# Substitutions at the interface between an antibody Fv and ZapA

The target was cell division protein ZapA from Bacteroidota, possibly a single domain of it: MATTYQEEGKNLKINVFIADEKYAILIPRNEHQSDEEEIIRRSAKRVNDAIRELESVQKGITRVNSLAMVALQLAVNLSKLSAAHQSRENDIEKSLRELEAELGEEVKRINEYISKE

The starting binder was an antibody Fv with heavy (HC) and light (LC) chains: VH: DVQLQESGPSLVKPSQTLSLTCSVTGDPESIFVLSWIRKFPGNRLEYMGYVFESFFANYNPSLKSRISITRDTSKNQYYLDLNSVTTEDTATYYCANGTGYYWGQGTLVTVSA VL: DIVLTQSPATLSVTPGNSVSLSCRASQSVNSYLHWYQQKSHESPRLLIKAASTRMSGIPSRFSGSGSGTDFTLSINSVETEDFGMYFCQQDNQFPATFGGGTKLEIK

A model of the two together, with the target as the first chain:
Amino acid sequence: MATTYQEEGKNLKINVFIADEKYAILIPRNEHQSDEEEIIRRSAKRVNDAIRELESVQKGITRVNSLAMVALQLAVNLSKLSAAHQSRENDIEKSLRELEAELGEEVKRINEYISKE
Amino acid sequence: DVQLQESGPSLVKPSQTLSLTCSVTGDPESIFVLSWIRKFPGNRLEYMGYVFESFFANYNPSLKSRISITRDTSKNQYYLDLNSVTTEDTATYYCANGTGYYWGQGTLVTVSA
Amino acid sequence: DIVLTQSPATLSVTPGNSVSLSCRASQSVNSYLHWYQQKSHESPRLLIKAASTRMSGIPSRFSGSGSGTDFTLSINSVETEDFGMYFCQQDNQFPATFGGGTKLEIK
């Protein structure tokens, strides 16, 4: 069993508020600590701002429903970004395969050239 | 920091469709609800409606058959379309976020033959 | 729709004096009543949210009070920069509606 004692001692506890509730979040104490903390705090603020805006224009919406709509919006955005990223990776892979084929033909020509004395 | 700016024609003829754009700069991801509000001559303000992202919109019943509010996430733009305008639609049009903290500068649209 | 009636329509005041602007709703809006300032050729500026919560950057001479149907915006010691239009707005019931405004002008 690998000990996690040092990993537990290398965590920073931060408190964030989401939808008026306080949450304790552990993040690793490493070279990325301040970046991770900033991302978490910005993300919590984004969720809170979305809730506040939606509840301002649609009175009577429950907190659960406003959270559901915000979560759906974030999930749809993530799905769109993931699809765009995958499409970009596919385009890069196709270009690399085309380059590999071109280089292969050059190697073939060189090998034929060398074998003629 | 968020900046909103309305754009579109300043003159529209009766019976045509009024089309306006609200462009979001600075931090467009911090806008979740975009509302359109208009101010008539004589300082009367009317809330026209809002859109939540690209999911759904809600419109003032007085405009429901004529109004559409939409979003293009690829351009950080929101759109207002108002069909079958009359001279009574002459107003300064504003976009604003859902809480009313951020407003565009407003654009005057005159409906005249 | 909820009708908001602002009074007076025009309020003339000498700088340094204090004023109160009234907004009356046709039915209860609870505390979902907001106050905006709009100066000539500018967009509306949110002053007070939810009857009494002053927005960041708004001078402390502005304050709001009331609930239900009767609301008041108070400006203590009016400054020359305060002249302009003031609107109340409710969003307790969709659609949001605005009052007709009070023009604050120099006496």
């Amino acid at each position: 069993m690998a000990t996690t004692y040092q990993e537990e001692g290398k965590n920073l506890k931060i408190n964030v508020f989401i939808a008026d509730e306080k949450y304790a979040i552990l993040i690793p104490r490493n070279e990325h600590q301040s970046d991770e903390e900033e991302i978490i705090r910005r993300s919590a603020k984004r969720v809170n701002d979305a809730i506040r805006e939606l509840e301002s224009v649609q009175k009577g919406i429950t907190r659960v429903n406003s959270l559901a709509m915000v979560a759906l919006q974030l999930a749809v955005n993530l799905s769109k970004l993931s699809a765009a990223h995958q499409s970009r990776e596919n385009d890069i892979e196709k270009s690399l395969r085309e380059l590999e084929a071109e280089l292969g033909e050059e190697v073939k020509r060189i090998n034929e050239y060398i074998s003629k004395e | 920091d968020v900046q909103l700016q309305e754009s579109g024609p300043s003159l529209v003829k009766p019976s045509q469709t009024l089309s306006l754009t609200c462009s979001v700069t600075g931090d467009p991801e911090s806008i979740f609800v975009l509302s359109w509000i208009r101010k008539f001559p004589g300082n009367r303000l009317e809330y026209m409606g809002y859109v939540f992202e690209s999911f759904f919109a809600n419109y003032n019943p007085s405009l429901k058959s004529r109004i559409s509010i939409t979003r293009d996430t690829s351009k950080n733009q929101y759109y207002l379309d108002l069909n079958s305008v009359t001279t009574e639609d002459t107003a300064t049009y504003y976009c604003a976020n859902g809480t009313g903290y951020y407003w565009g500068q407003g654009t005057l649209v005159t409906v005249s033959a | 729709d909820i009708v908001l009636t602002q009074s007076p329509a025009t309020l003339s005041v000498t700088p340094g004096n204090s004023v109160s602007l009234s907004c009356r709703a046709s039915q209860s809006v609870n505390s979902y009543l907001h106050w905006y300032q709009q100066k000539s050729h500018e967009s509306p500026r949110l002053l007070i949210k939810a009857a009494s919560t002053r927005m960041s950057g708004i001078p402390s001479r502005f304050s709001g009070s009331g609930s239900g149907t009767d609301f008041t915006l108070s400006i203590n010691s009016v400054e020359t920069e305060d002249f302009g239009m003031y609107f109340c707005q409710q969003d307790n019931q969709f659609p949001a509606t605005f009052g007709g405004g009070t023009k604050l002008e120099i006496k």

The site was largely helical. Target residues Ala50, Leu54, Val57, Met69, Val70, Leu72 and Val76 offered nonpolar surface, interspersed with Arg46, Asp49, Glu53, Ser56 and Gln73, while Gln58 and Lys59 lay in a loop. The heavy chain initially covered the helices, and the light chain met Lys59.

All structures and effects on binding were computational predictions, not measurements. Binder residues carry the prefix HC or LC, and unprefixed residues belong to the target. Numbering is sequential along each chain and follows no antibody scheme. Each round modified the template, the best design up to that point.

## Round 1: HC F55L and LC Y32N

HC F55L with LC Y32N appeared to boost predicted binding, and the variant became the template. In CDR-H2, HC Leu55 kept the ring's contacts with Leu72, Gln73 and Val76 and added a backbone hydrogen bond to Gln73, as did HC Ser54. HC Phe52 reached Ala50, HC Glu53 paired with Arg46, and LC Asn32 still lay against Lys59. The smaller leucine may have let the loop settle, although neither substitution was tested alone.

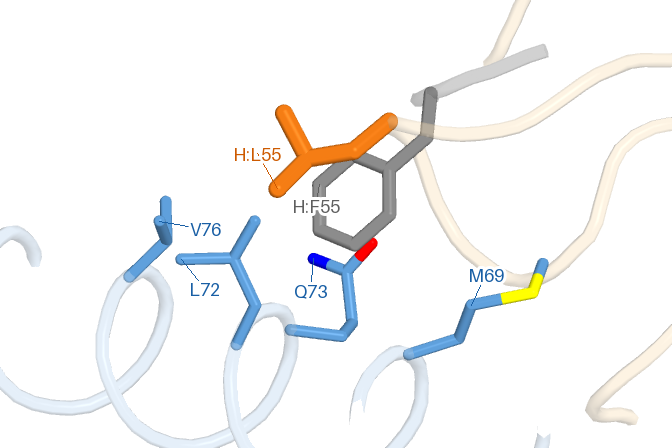
HC F55L, with the old side chain gray, the new one orange, and target Met69, Leu72, Gln73 and Val76 blue. Here and below, any dashes link polar atoms that lie close in one sampled model; only those that persist from model to model count as bonds in the text.

## Round 2: HC V33I and HC N97Q

Under HC V33I and HC N97Q, modelled binding was impaired. HC Ile33 in CDR-H1 extended to Leu54, and HC Gln97 in CDR-H3 hydrogen-bonded to Glu53. However, bonds from HC Asn58 to Gln58 and HC Gly98 to Ser56 disappeared, suggesting that the larger side chains displaced their neighbours. The template stood.

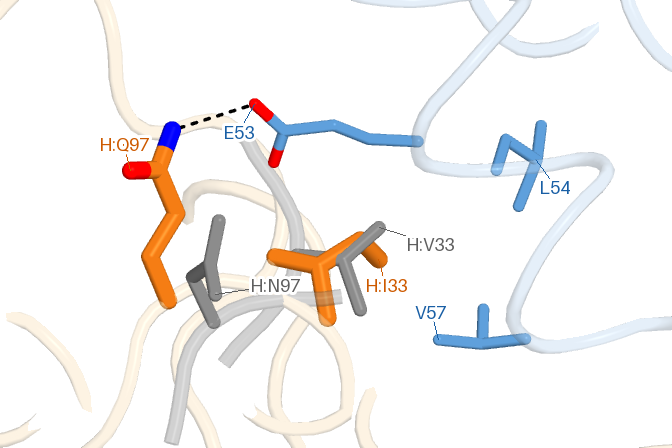
HC V33I and HC N97Q beside target Glu53, Leu54 and Val57.

## Round 3: HC L55F and HC T99R

Carrying HC L55F and HC T99R, the binder was predicted to be weaker than the template. The restored phenylalanine missed Val76, and the CDR-H2 contacts gained in round 1 were undone. HC Arg99 formed a salt bridge with Glu53 but approached Arg52, whose like charge may have offset that attraction.

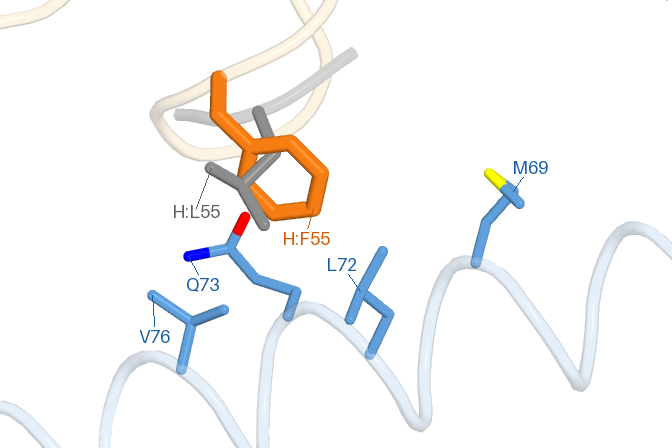
HC L55F with target Met69, Leu72, Gln73 and Val76.

## Round 4: HC Y50D and HC S54L

The HC Y50D and HC S54L variant was expected to bind worse. In CDR-H2, HC Tyr50 had covered Leu54 and Val57 while hydrogen-bonding to Gln58, whereas the short aspartate retained only Val57. HC Leu54 gave up the serine's hydrogen bonds to Gln73, so either loss could have mattered.

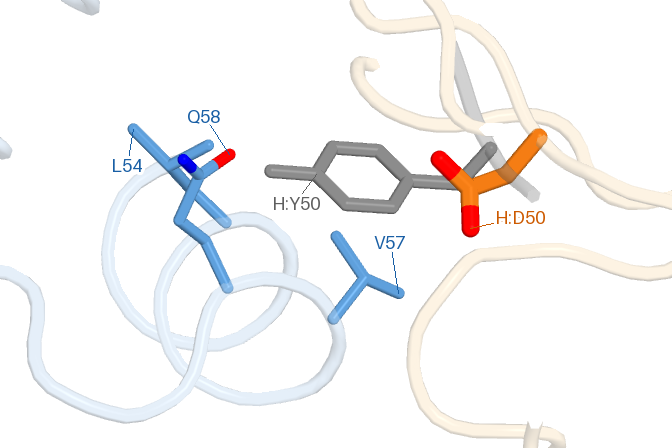
HC Y50D near target Leu54, Val57 and Gln58.

## Round 5: HC V33P and HC L55I

Together, HC V33P and HC L55I disfavored binding in the model. Proline, which has no amide hydrogen, lost the backbone bond to Glu53, and neighbouring HC Phe32 left Arg46, Asp49 and Ala50. HC Ile55 held only Leu72, perhaps because branching nearer the backbone fitted this surface poorly.

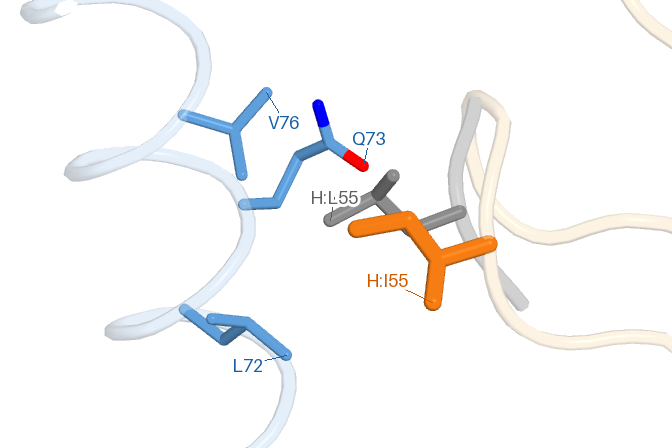
HC L55I beside target Leu72, Gln73 and Val76.

## Round 6: HC Y50Q and HC L55T

Once HC Y50Q and HC L55T were in the sequence, predicted affinity was lower. HC Gln50 merely grazed Val57 and did not replace the tyrosine's bond to Gln58. HC Thr55 hydrogen-bonded to Gln73 but relinquished Leu72 and Val76. Polar contact apparently could not compensate for the lost nonpolar packing.

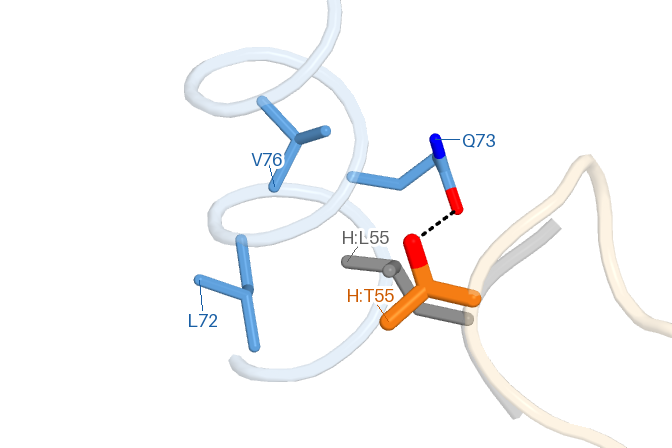
HC L55T with target Leu72, Gln73 and Val76.

## Round 7: HC S54D and LC N32L

HC S54D with LC N32L appeared to compromise computed binding. HC Asp54 exchanged hydrogen bonds to Gln73 for a salt bridge with Lys80, and HC Leu55 also lost its backbone bond to Gln73. LC Leu32 still rested on Lys59. Anchoring at Gln73 may have been worth more than the new charge pair.

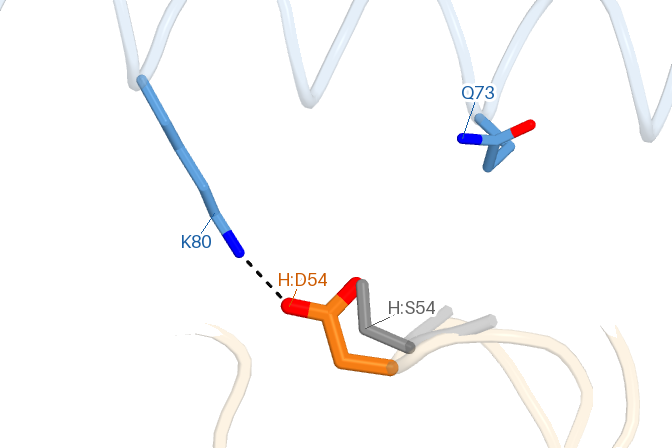
HC S54D near target Gln73 and Lys80.

## Round 8: HC S35P and HC F52M

Predicted binding under HC S35P and HC F52M was impaired. HC Met52 kept Leu54 and Met69 but not Ala50 or Val70, suggesting that a flexible chain filled this patch less well than a ring. HC Pro35 lost the serine's marginal contact with Val57, and HC Phe32 shifted toward Val70 and Gln73.

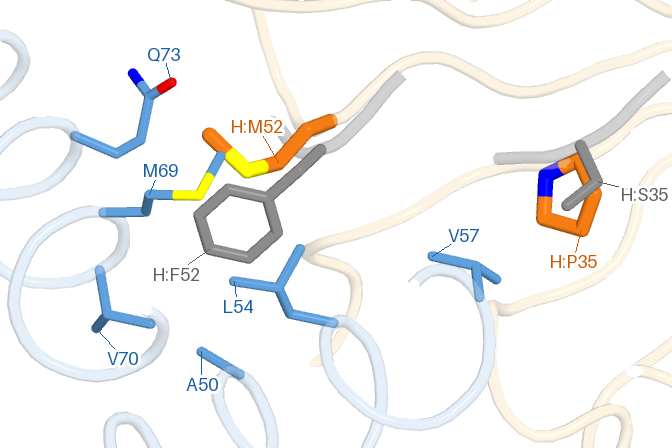
HC F52M and HC S35P with target Ala50, Leu54, Val57, Met69, Val70 and Gln73.

## Round 9: HC V33K and LC D91L

With HC V33K and LC D91L, the binder fell far below the template in predicted binding. No reliable complex emerged, so the new contacts were unknown. The pair put a charge where HC Val33 had met nonpolar Val57 and removed the CDR-L3 salt bridge to Lys59.

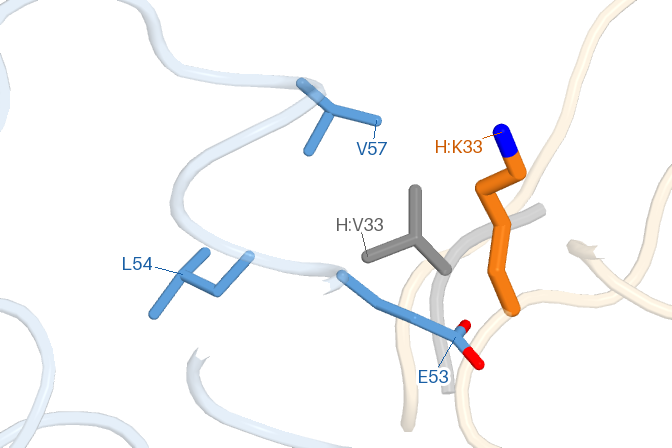
HC V33K with target Glu53, Leu54 and Val57.

## Round 10: HC I31Y and HC V33N

The HC I31Y and HC V33N variant bound worse in the model. HC Tyr31 found Leu74, and HC Asn33 bonded to the backbone of Glu53. Between them, however, HC Phe32 lost its hold on Asp49 and Glu53, which plausibly outweighed the gains.

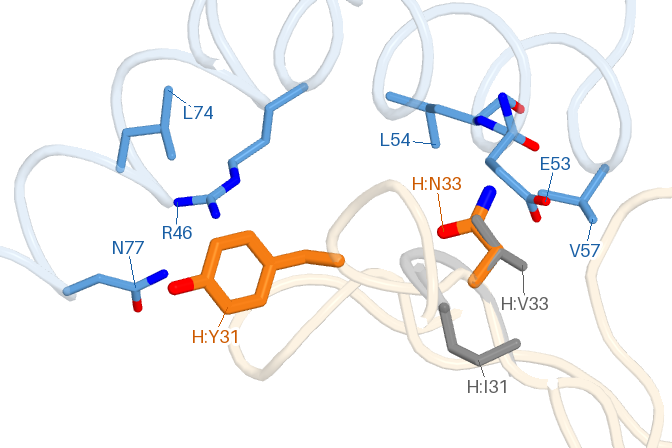
HC V33N and HC I31Y with target Arg46, Glu53, Leu54, Val57, Leu74 and Asn77.

## Round 11: HC Y50N and LC D91E

HC Y50N and LC D91E jointly disfavored predicted binding, leaving the round 1 template in place. Like aspartate and glutamine, HC Asn50 failed to span Leu54, Val57 and Gln58. LC Glu91 kept its charge yet lost the salt bridge to Lys59, possibly because the longer side chain misplaced the carboxylate.

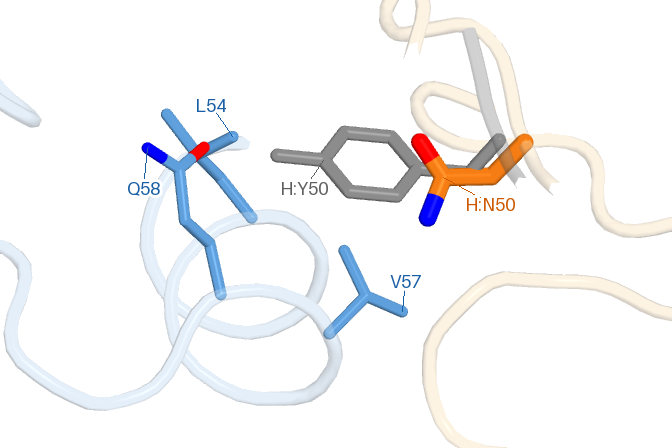
HC Y50N beside target Leu54, Val57 and Gln58.

## Round 12: HC E53L and HC T99N

Once HC E53L and HC T99N were introduced, computed affinity was higher, and both entered the template. HC Leu53 stayed against Gln73 but forfeited the salt bridge to Arg46, while HC Asn99 remained peripheral. LC Asp91 gained a backbone bond to Lys59 as HC Gly98 lost its bond to Ser56. These contacts did not readily explain the improvement.

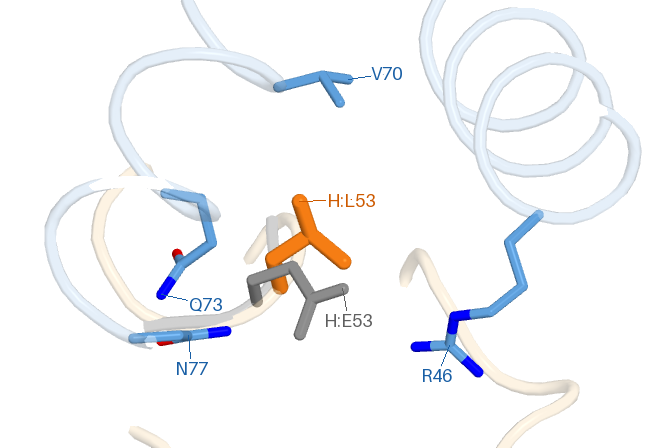
HC E53L near target Arg46, Val70, Gln73 and Asn77.

## Round 13: HC F52K and HC N99D

HC F52K with HC N99D appeared to compromise predicted binding severely, and the binder could not be placed with confidence. HC Phe52 had lain among Ala50, Leu54, Met69 and Val70, where burying a lysine would probably be costly. HC Asp99 might also have repelled Glu53.

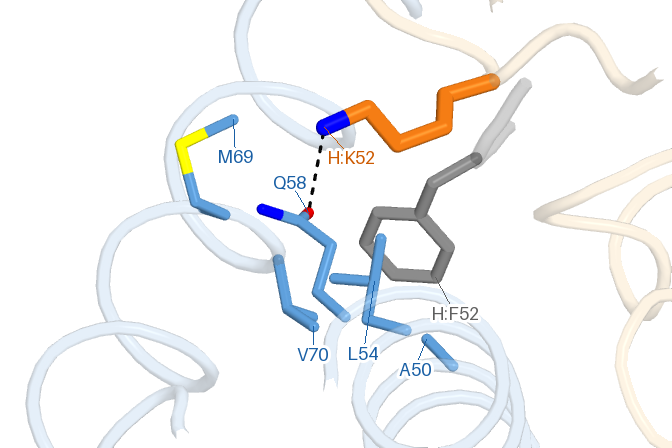
HC F52K with target Ala50, Leu54, Gln58, Met69 and Val70.

## Round 14: LC M55L and LC D91S

Under LC M55L and LC D91S, modelled binding was improved, and both were carried forward. LC Leu55 in CDR-L2, like the methionine, made no stable target contact, and LC Ser91 surrendered the salt bridge and backbone bond to Lys59. Any benefit was probably indirect: HC Val33 reached Leu54, HC Leu53 reached Val70, and HC Gly98 regained its bond to Ser56.

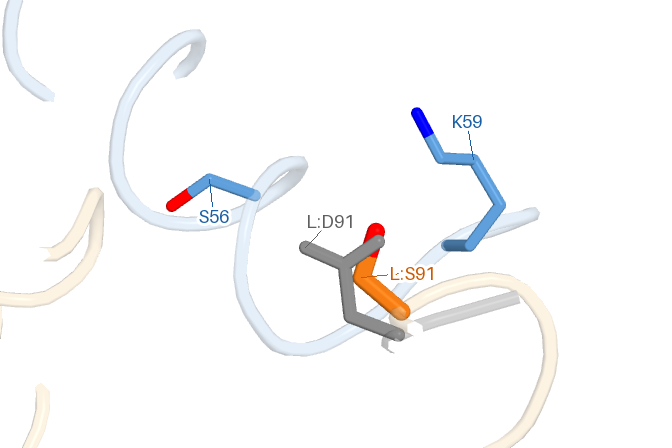
LC D91S beside target Ser56 and Lys59.

## Round 15: HC F32H and HC L55N

Carrying HC F32H and HC L55N, the binder was predicted to be much weaker than the template. HC His32 preserved most of the phenylalanine's contacts but lost Arg46. HC Asn55 left Leu72 and Val76 and only brushed Gln73, again consistent with a preference for leucine there.

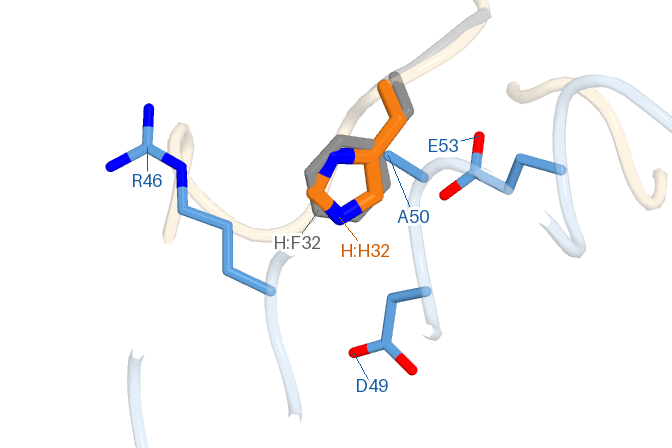
HC F32H near target Arg46, Asp49, Ala50 and Glu53.

## Round 16: HC G98H and LC N32R

The HC G98H and LC N32R variant was expected to bind far worse and gave no dependable binding geometry. HC Gly98 had made backbone bonds to Glu53 and Ser56, perhaps leaving no room for a side chain. In CDR-L1, LC Arg32 placed a positive charge where asparagine had hydrogen-bonded to Lys59.

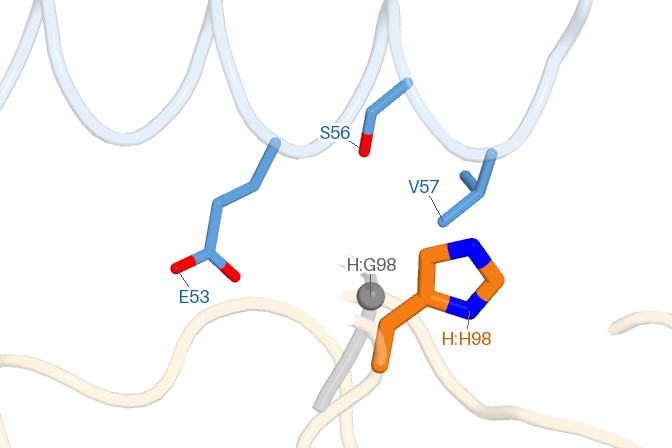
HC G98H with target Glu53, Ser56 and Val57.

## Round 17: HC S54N and LC N32R

HC S54N and LC N32R together strongly disfavored computed binding. HC Asn54 kept only the backbone bond to Gln73. LC Arg32 stayed against Lys59 but bonded instead to the backbone of Glu55, while HC Tyr50 and HC Phe52 lost part of their packing. Its presence in two large declines cast suspicion on the arginine without isolating it.

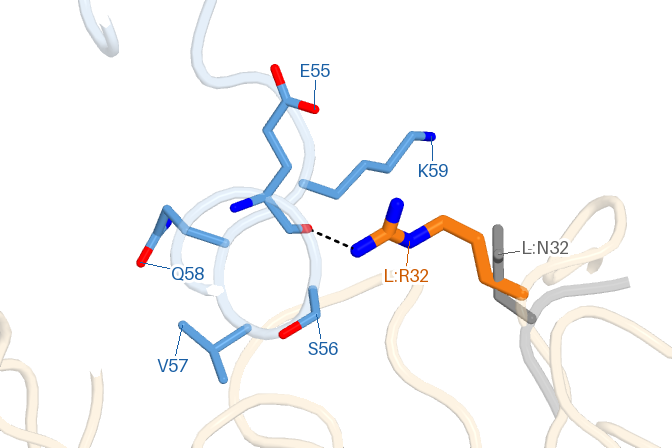
LC N32R beside target Glu55, Ser56, Val57, Gln58 and Lys59.

## The resulting design and the target's preferences

The best design was the round 14 template, which combined HC E53L, F55L and T99N with LC Y32N, M55L and D91S. Its interface was confidently modelled, and its predicted binding was far better than that of the starting Fv.

Its sequence was: VH: DVQLQESGPSLVKPSQTLSLTCSVTGDPESIFVLSWIRKFPGNRLEYMGYVFLSLFANYNPSLKSRISITRDTSKNQYYLDLNSVTTEDTATYYCANGNGYYWGQGTLVTVSA VL: DIVLTQSPATLSVTPGNSVSLSCRASQSVNSNLHWYQQKSHESPRLLIKAASTRLSGIPSRFSGSGSGTDFTLSINSVETEDFGMYFCQQSNQFPATFGGGTKLEIK

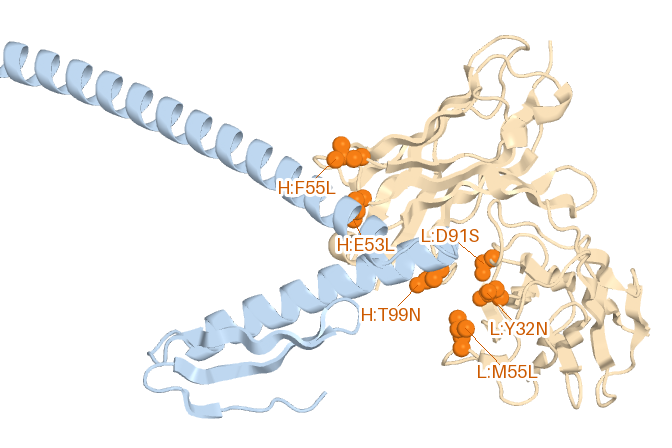
The whole final complex, with the target pale blue, the binder pale orange, and side chains that differ from the start as orange spheres.

Because substitutions came in pairs, preferences at single positions remained inferences. The predictions favored a heavy-chain interface carried by aromatic rings: HC Phe32 along Arg46 to Glu53, HC Tyr50 across Leu54, Val57 and Gln58, and HC Phe52 on the patch around Met69. Around these they favored aliphatic HC Val33, HC Leu53 and HC Leu55, small hydrogen-bonding HC Ser54 and HC Gly98, and neutral, polar LC Asn32 and LC Ser91 near Lys59.

The predictions disfavored charge against the nonpolar patches, smaller polar replacements for the rings or HC Leu55, proline in CDR-H1, bulk at HC Gly98 and arginine beside Lys59. Salt bridges from HC Glu53 and LC Asp91 were dispensable, whereas each improved design preserved the nonpolar packing and the hydrogen bonds to target Glu53 and Gln73.